Reading the interface of a minibinder and a HEPN domain protein

A phenylalanine stands out from a helix of the RiboL-PSP-HEPN domain-containing protein of Candidatus Woesearchaeota archaeon, an aromatic ring in a mostly helical site dotted with charges. This protein is our target, and the binder is a 68-residue minibinder.

Target sequence: MVDKEYIESIKKKYLDISELAKKEGITTDEIIEKQNDNDHKLAEKRGYILNRLTEFEHLLNTIITNYFASKKDEFYNLILGKEFFTLHQKIRLFGELQLHKNEHFENKLKGLTGLMHDLKEMRNLVAHGTKAHGMEPRVSYVGKKSKALDDEFMNDFNEKFETVFLALNELNQYLVMSDR

Starting binder: MSERTLEFARRFLPDKSPFERERWAQSLENALLLSAEQRERNREGAIEIIGEEDADEIFDFVDEEAAR

Co-folded model of the target and the binder:
């Protein structure tokens, strides 16, 4: 038995492709071929972004652990490693740390949590977004317009990630070495 | 993570626990996510906060690993 919802989803996909073909001035076959190519590109971009943001969260966990805990293994794994302790909450906790009293870090940490929240939103989009049609790899997330993972998006991600990751690497070295 | 990085961490941080060394060693491996230019900026920042001798030892190791 053919599901009516499945039929309607196919009709919507065809309409979307047809509208995109008209807009771009190319055939529907060319648009379909582009979407297949975008599948590979999307997978690569998801992997690139999610791998980096996984390491961002791990580094954030390490910093929070090094700042607070004497039982570091237990704190890292039993508290920060649990699903109830979200990336959002870790960023908020980081913002509460008394690192601004350190003269060296005062300027380096300025605005850093804002960038971290931006990276978190990019992770949510990339991890949870579903494929959308377009000339570039594109994702759609509930309650938001679809977003192209184009050069502008990727450059913005890279700039934010590098700014945050450099600052956190420096901070982690400080915390580890000052406790040596 | 490579055994070379773990051996470096054991030598550089002899007073840390195995867990602490592993987390720190992973952060060095992750520096390979950065370009050579970004690693150099990271070295310059580290010099200011942990001293040139320690920072150079760390980032010489990281740059050597990046060249493999």
């Amino acid at each position: 038995m053919v599901d009516k919802e499945y039929i309607e989803s196919i009709k919507k996909k065809y309409l979307d492709i047809s509208e995109l073909a008209k807009k771009e001035g190319i055939t529907t076959d060319e648009i379909i071929e582009k979407q297949n190519d975008n599948d590979h590109k999307l997978a690569e971009k998801r992997g690139y972004i999610l791998n980096r943001l996984t390491e961002f969260e791990h580094l954030l966990n390490t910093i929070i652990t090094n700042y607070f805990a004497s039982k570091k293994d237990e704190f890292y794994n039993l508290i920060l490693g649990k699903e109830f302790f979200t990336l959002h909450q870790k960023i908020r906790l980081f913002g509460e740390l008394q690192l601004h009293k350190n003269e060296h870090f005062e300027n380096k940490l300025k605005g850093l949590t804002g960038l971290m929240h931006d990276l978190k939103e990019m992770r949510n989009l990339v991890a949870h977004g579903t494929k959308a049609h377009g000339m570039e790899p594109r994702v759609s997330y509930v309650g938001k317009k679809s977003k192209a993972l184009d050069d502008e998006f990727m450059n913005d991600f890279n700039e934010k990630f590098e700014t945050v990751f450099l600052a956190l690497n420096e901070l982690n070295q400080y915390l580890v070495m000052s406790d040596r | 993570m490579s055994e070379r990085t773990l051996e470096f961490a054991r030598r550089f941080l002899p007073d840390k626990s195995p867990f602490e060394r592993e987390r720190w060693a992973q952060s060095l491996e992750n520096a390979l996510l950065l370009s050579a230019e970004q690693r150099e900026r990271n070295r310059e920042g580290a010099i200011e906060i942990i001293g040139e001798e320690d920072a150079d030892e760390i980032f010489d190791f990281v740059d050597e690993e990046a060249a493999r």

Every structure and outcome here is a computational prediction, and none comes from an experiment. Each variant is built on and compared with the baseline, the best design so far.

Q: Does changing the binder's Arg23 to Asn improve complementarity with the target?

A: No, predicted binding worsens. Arg23, in helix 2, lies against the target's Tyr76 and hydrogen bonds to it. The shorter Asn touches the target's Thr62 instead, and other hydrogen bonds along the helix rearrange. Arginine's reach probably matters, and it stays.

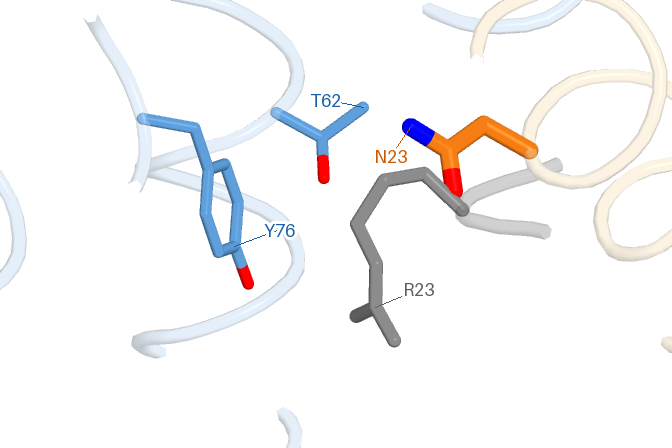
Arg23 to Asn, with the old side chain in gray, the new one in orange, and the target's Thr62 and Tyr76 in blue. The close-ups each come from a single predicted structure, whose polar contacts are dashed; some don't hold up in repeat predictions, and the text doesn't count them.

Q: How does Asn30 to Lys alter the way the binder recognises the target?

A: Predicted recognition worsens sharply. Asn30, also in helix 2, hydrogen bonds to the target's Glu55 and rests against its Phe165. Lysine might seem a natural partner for glutamate, but this variant cannot be placed reliably on the target. The side chain may be too long.

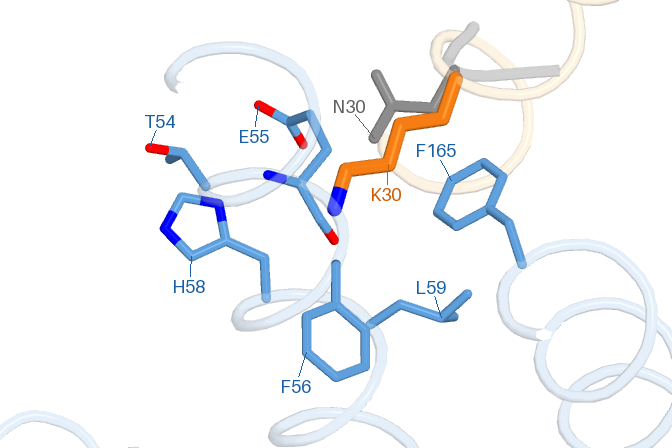
Asn30 to Lys, laid onto the baseline pose near the target's Glu55, His58 and Phe165.

Q: Stronger or weaker: how does a binder with Asn42 to Val, Ala46 to Arg and Ile58 to Val bind?

A: Much weaker, by prediction, with no dependable model of the complex. The binder's Asn42, in helix 3, hydrogen bonds to the target's Asn169 and Leu166 backbone, which valine's side chain cannot do. Binder residues Ala46 and Ile58 only graze the target. Losing those bonds is a plausible cause, but any of the substitutions could contribute.

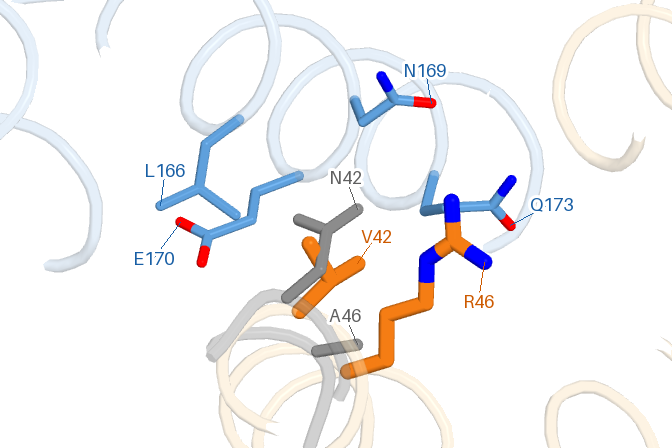
Asn42 to Val and Ala46 to Arg beside the target's Leu166, Asn169, Glu170 and Gln173.

Q: If I may ask, does Asn30 to Ser loosen the binder's hold?

A: No, the predicted hold becomes firmer, and this is the new baseline. Serine keeps the hydrogen bond to the target's Glu55 and the contact with its Phe165. The binder's Gln26 also gains a bond to that glutamate, while its Gln38 loses one to the target's Glu162. A smaller polar residue seems to fit more comfortably.

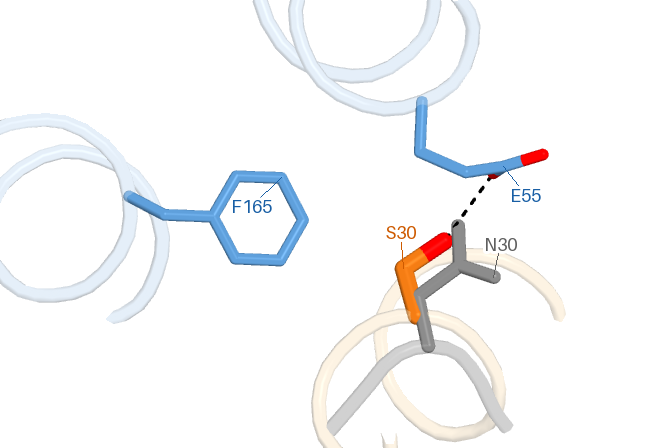
Asn30 to Ser with the target's Glu55 and Phe165.

Q: Do Phe19 to Trp, Gln38 to Leu and Ile50 to Met improve the binder's complementarity?

A: Yes, predicted binding improves, and all three carry forward. In helix 2, Trp19 keeps the old ring's contacts with the target's Lys72, Asp73 and Tyr76, reaches its Thr65, and adds a hydrogen bond to Asp73 that a phenylalanine ring cannot offer. In helix 3, Leu38 adds contact with the target's Leu166, and Met50 with the target's Gln173. The credit belongs to the set.

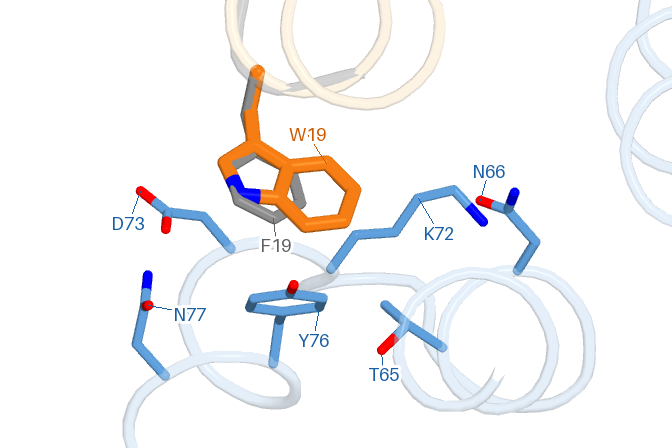
Phe19 to Trp among the target's Thr65, Lys72, Asp73 and Tyr76.

Q: What does the binder's Ser30 to Arg do to recognition?

A: Modelled recognition worsens. Arginine forms a salt bridge with the target's Glu55 and touches its His58, but the binder's Arg23 loses its hydrogen bond to the target's Tyr76. Taken with the lysine result, this suggests that a matching charge does not repay the extra bulk.

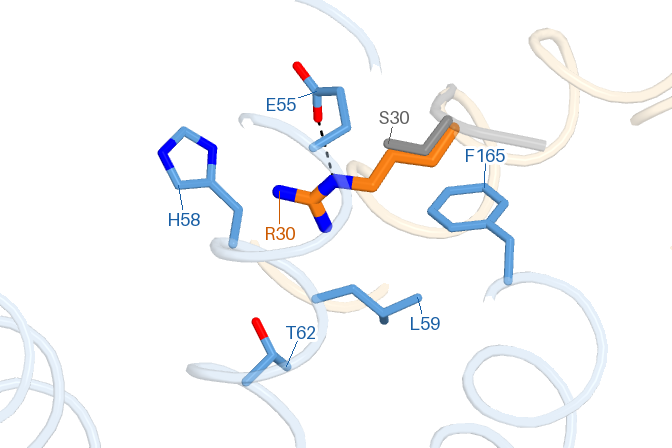
Ser30 to Arg near the target's Glu55, His58 and Phe165.

Q: Pick the word for binding after the binder's Leu28 becomes Phe: stronger or weaker?

A: Weaker, in the prediction. Either side chain at this helix 2 position only brushes the target's Gln173, so direct contacts explain little. The binder's Leu13, Leu38 and Asn42 each lose an interaction, perhaps because the ring shifts the binder's own packing.

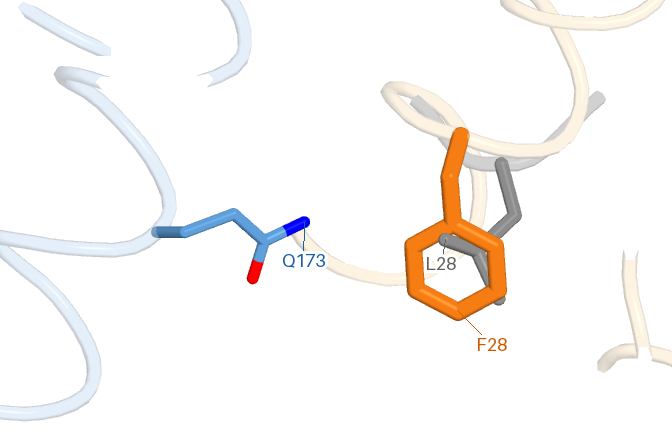
Leu28 to Phe with the target's Gln173.

Q: Does Leu33 to Ala reduce how well the binder holds on?

A: Yes, the predicted hold is reduced. At the end of helix 2, Leu33 lies against the target's Arg52 and Glu55, whereas alanine scarcely reaches that arginine. Charged side chains have nonpolar stretches, and leucine probably covers them.

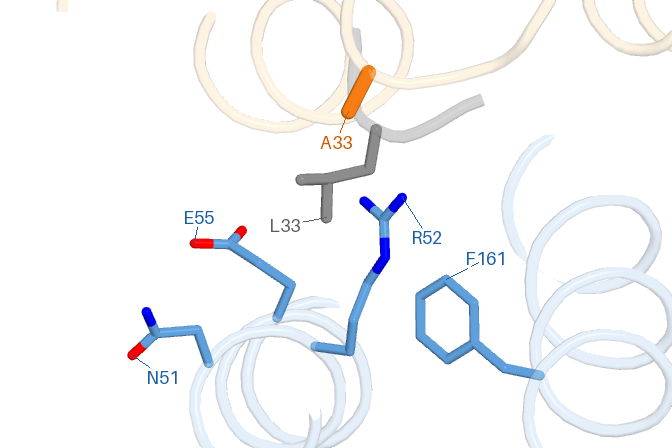
Leu33 to Ala beside the target's Arg52 and Glu55.

Q: Does Leu33 to Glu make the binder a better match for the target?

A: No, computed binding is far worse. The new glutamate forms a salt bridge with the target's Arg52 but sits close to the target's negative Glu55. Repulsion likely outweighs the attraction, and leucine's packing is gone too.

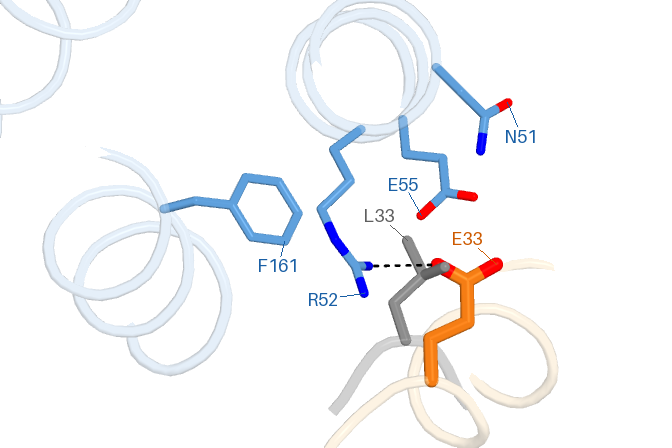
Leu33 to Glu with the target's Asn51, Arg52 and Glu55.

Q: How does the binder's Leu33 to Tyr affect recognition?

A: Predicted recognition worsens, so leucine stays. Tyrosine still covers the target's Arg52 and Glu55, but the binder loses hydrogen bonds to the target's Tyr76 and Leu166 backbone. The larger ring may nudge the binder out of position.

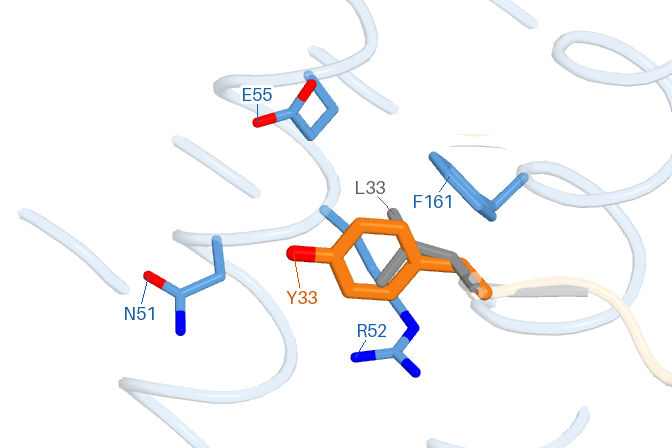
Leu33 to Tyr near the target's Arg52, Glu55 and Phe161.

Q: With Glu20 to Asn, Leu38 to Val and Asn42 to Leu in the binder, is binding stronger or weaker?

A: Weaker, as modelled. Position 20, in helix 2, trades contact with the target's Lys72 for a hydrogen bond to its Asp179. Val38 keeps the same partners, while Leu42 retains packing but gives up asparagine's hydrogen bonds. The binder also loses its bond to the target's Asp73 and salt bridge to the target's Arg180. No single substitution can be blamed.

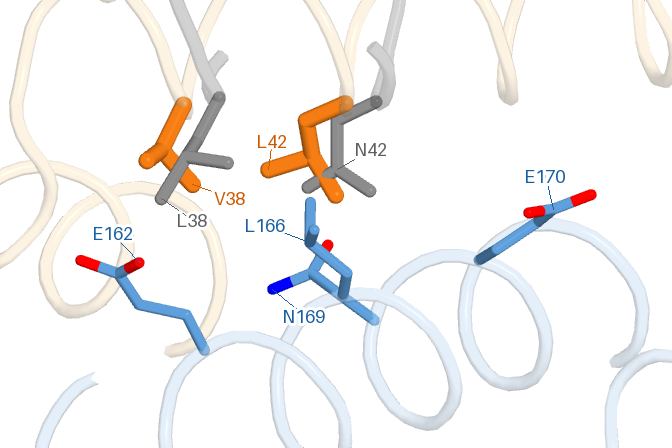
Asn42 to Leu and Leu38 to Val beside the target's Glu162, Leu166 and Asn169.

Q: May I ask whether Met50 to Ala weakens the binder's grip?

A: Yes, the expected grip is weaker. The binder's Met50 spans the target's Gln173 and Met177, and alanine reaches only the latter. Hydrogen bonds to the target's Tyr76 and Asn169 also disappear. Methionine's length apparently helps seat helix 3.

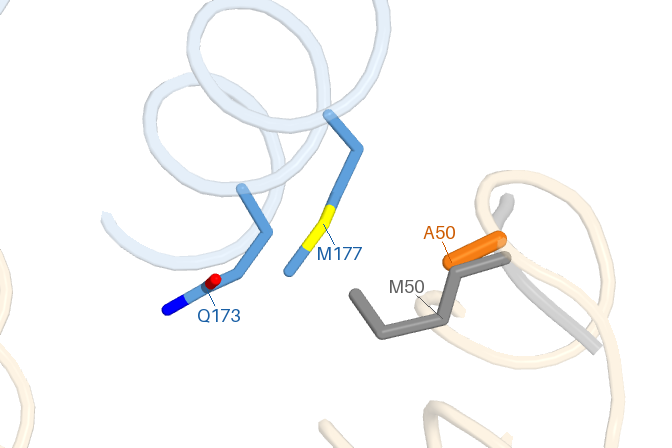
Met50 to Ala with the target's Gln173 and Met177.

Q: Do Ser30 to Glu, Leu38 to Asn and Asn42 to Gln improve the binder's fit?

A: No, predicted binding worsens greatly. Gln42 preserves asparagine's interactions and Asn38 hydrogen bonds to the target's Glu162, but Glu30 brings a negative charge up to the target's Glu55. That repulsion is a likely suspect, echoing glutamate at binder position 33, though this variant does not isolate it.

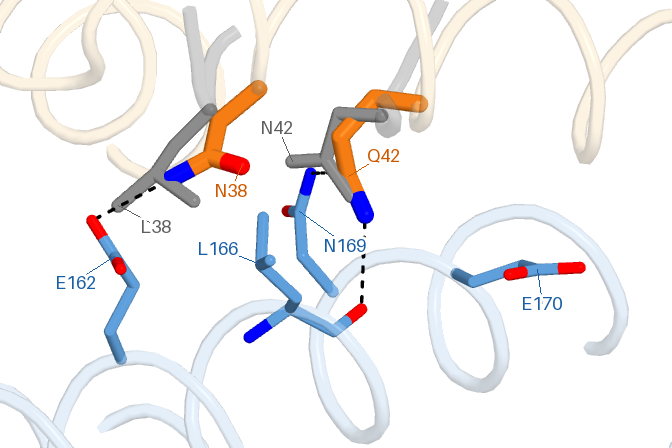
Asn42 to Gln and Leu38 to Asn near the target's Glu162, Leu166 and Asn169.

Q: How does Ile49 to Glu change the binder's recognition of the target?

A: Computed recognition is far worse. Ile49, in helix 3, sits against the target's Glu170 and Tyr174, and with glutamate no trustworthy arrangement emerges. Replacing a hydrophobic contact with an acid next to another acid is probably costly.

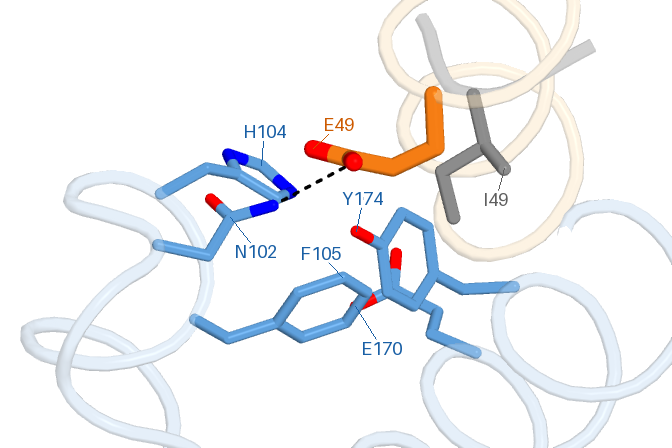
Ile49 to Glu among the target's Phe105, Glu170 and Tyr174.

Q: Stronger or weaker: which describes binding after the binder's Phe12 becomes Val?

A: Stronger, by prediction, and the substitution joins the baseline. In helix 1, valine keeps contact with the target's Met177 and adds its Arg180. In the following binder loop, Leu13 also meets that arginine and Lys16 gains a salt bridge and a backbone hydrogen bond with the target's Asp179, although some other contacts lapse. Removing the ring may let this region settle against the target's tail.

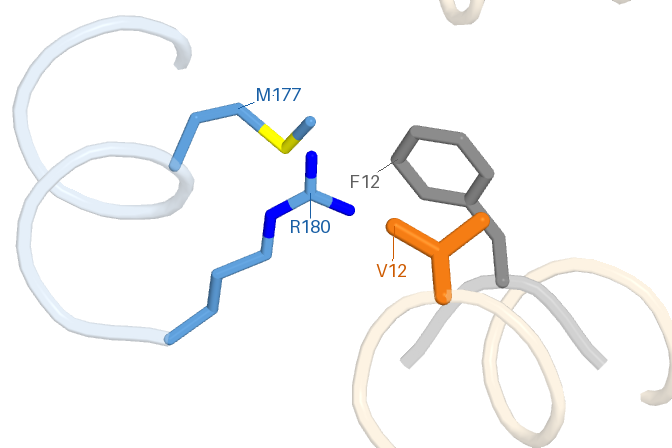
Phe12 to Val with the target's Met177 and Arg180.

Q: Do Leu34 to Phe, Leu38 to Trp and Asn42 to Arg reduce the binder's hold?

A: Yes, the predicted hold is greatly reduced. Phe34, in the loop before helix 3, leaves the target's Leu166 and reaches its Phe161 and Glu162, while Trp38 spreads onto the target's Phe165 and Leu166. Arg42 still bonds to the target's Asn169, but not to its Glu170 or Leu166 backbone. Together, these larger side chains may crowd the patch.

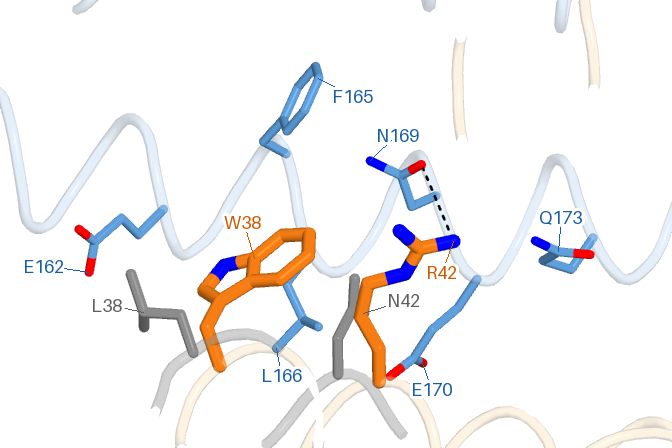
Asn42 to Arg and Leu38 to Trp beside the target's Phe165, Leu166, Asn169 and Glu170.

Q: Does the binder's Val12 to Ile improve complementarity?

A: No, predicted binding worsens. Despite its extra carbon, isoleucine only skims the target's Met177 and Arg180, and hydrogen bonds to the target's Gln173 and Glu170 are lost elsewhere. The position seems sensitive to exact shape.

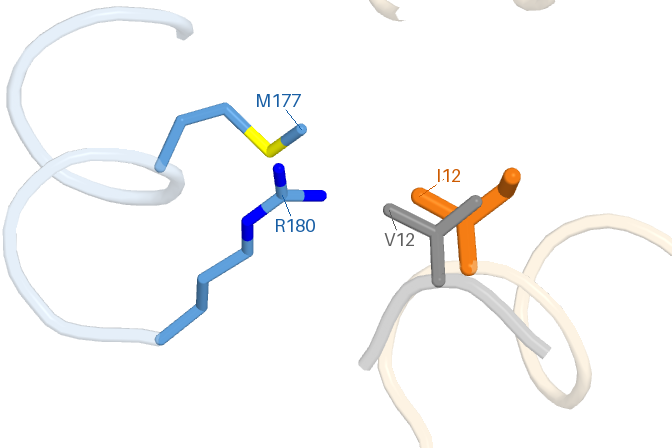
Val12 to Ile with the target's Met177 and Arg180.

The best design overall carries Phe12 to Val, Phe19 to Trp, Asn30 to Ser, Gln38 to Leu and Ile50 to Met. It is predicted to bind far better than the starting binder, with a confidently modelled interface.

Final binder: MSERTLEFARRVLPDKSPWERERWAQSLESALLLSAELRERNREGAIEIMGEEDADEIFDFVDEEAAR

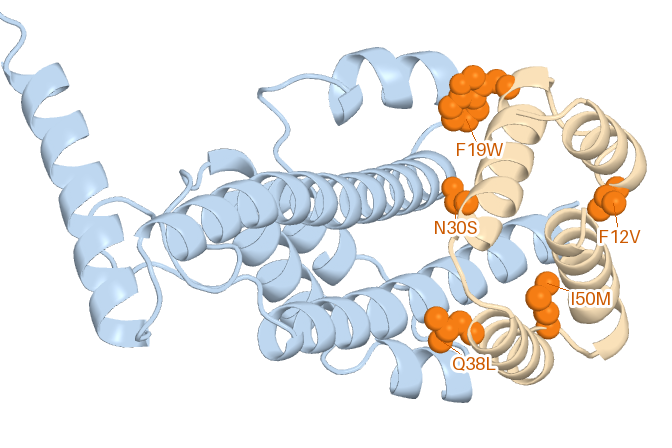
The final complex, with the target in pale blue, the binder in pale orange, and side chains that differ from the start as orange spheres.

For this target, the predictions favor well-sized hydrophobic side chains: valine at binder position 12 against the target's Met177 and Arg180, leucine at 33 across its Arg52 and Glu55, isoleucine at 49 by its Phe105 and Tyr174, and methionine at 50 over its Gln173. They also favor a small polar serine at 30, facing the target's Glu55 and Phe165, and a long arginine at 23 reaching its Tyr76. Tryptophan at binder position 19, leucines at 34 and 38, and a hydrogen-bonding asparagine at 42 also carry the interface, though their evidence comes only from combined substitutions.

The predictions disfavor acids near the target's Glu55 or Glu170, long side chains at binder position 30, aromatic rings at 12, 28 or 33, and trimming 33 or 50 to alanine. A new salt bridge or a larger contact is worth judging by what happens across the rest of the interface.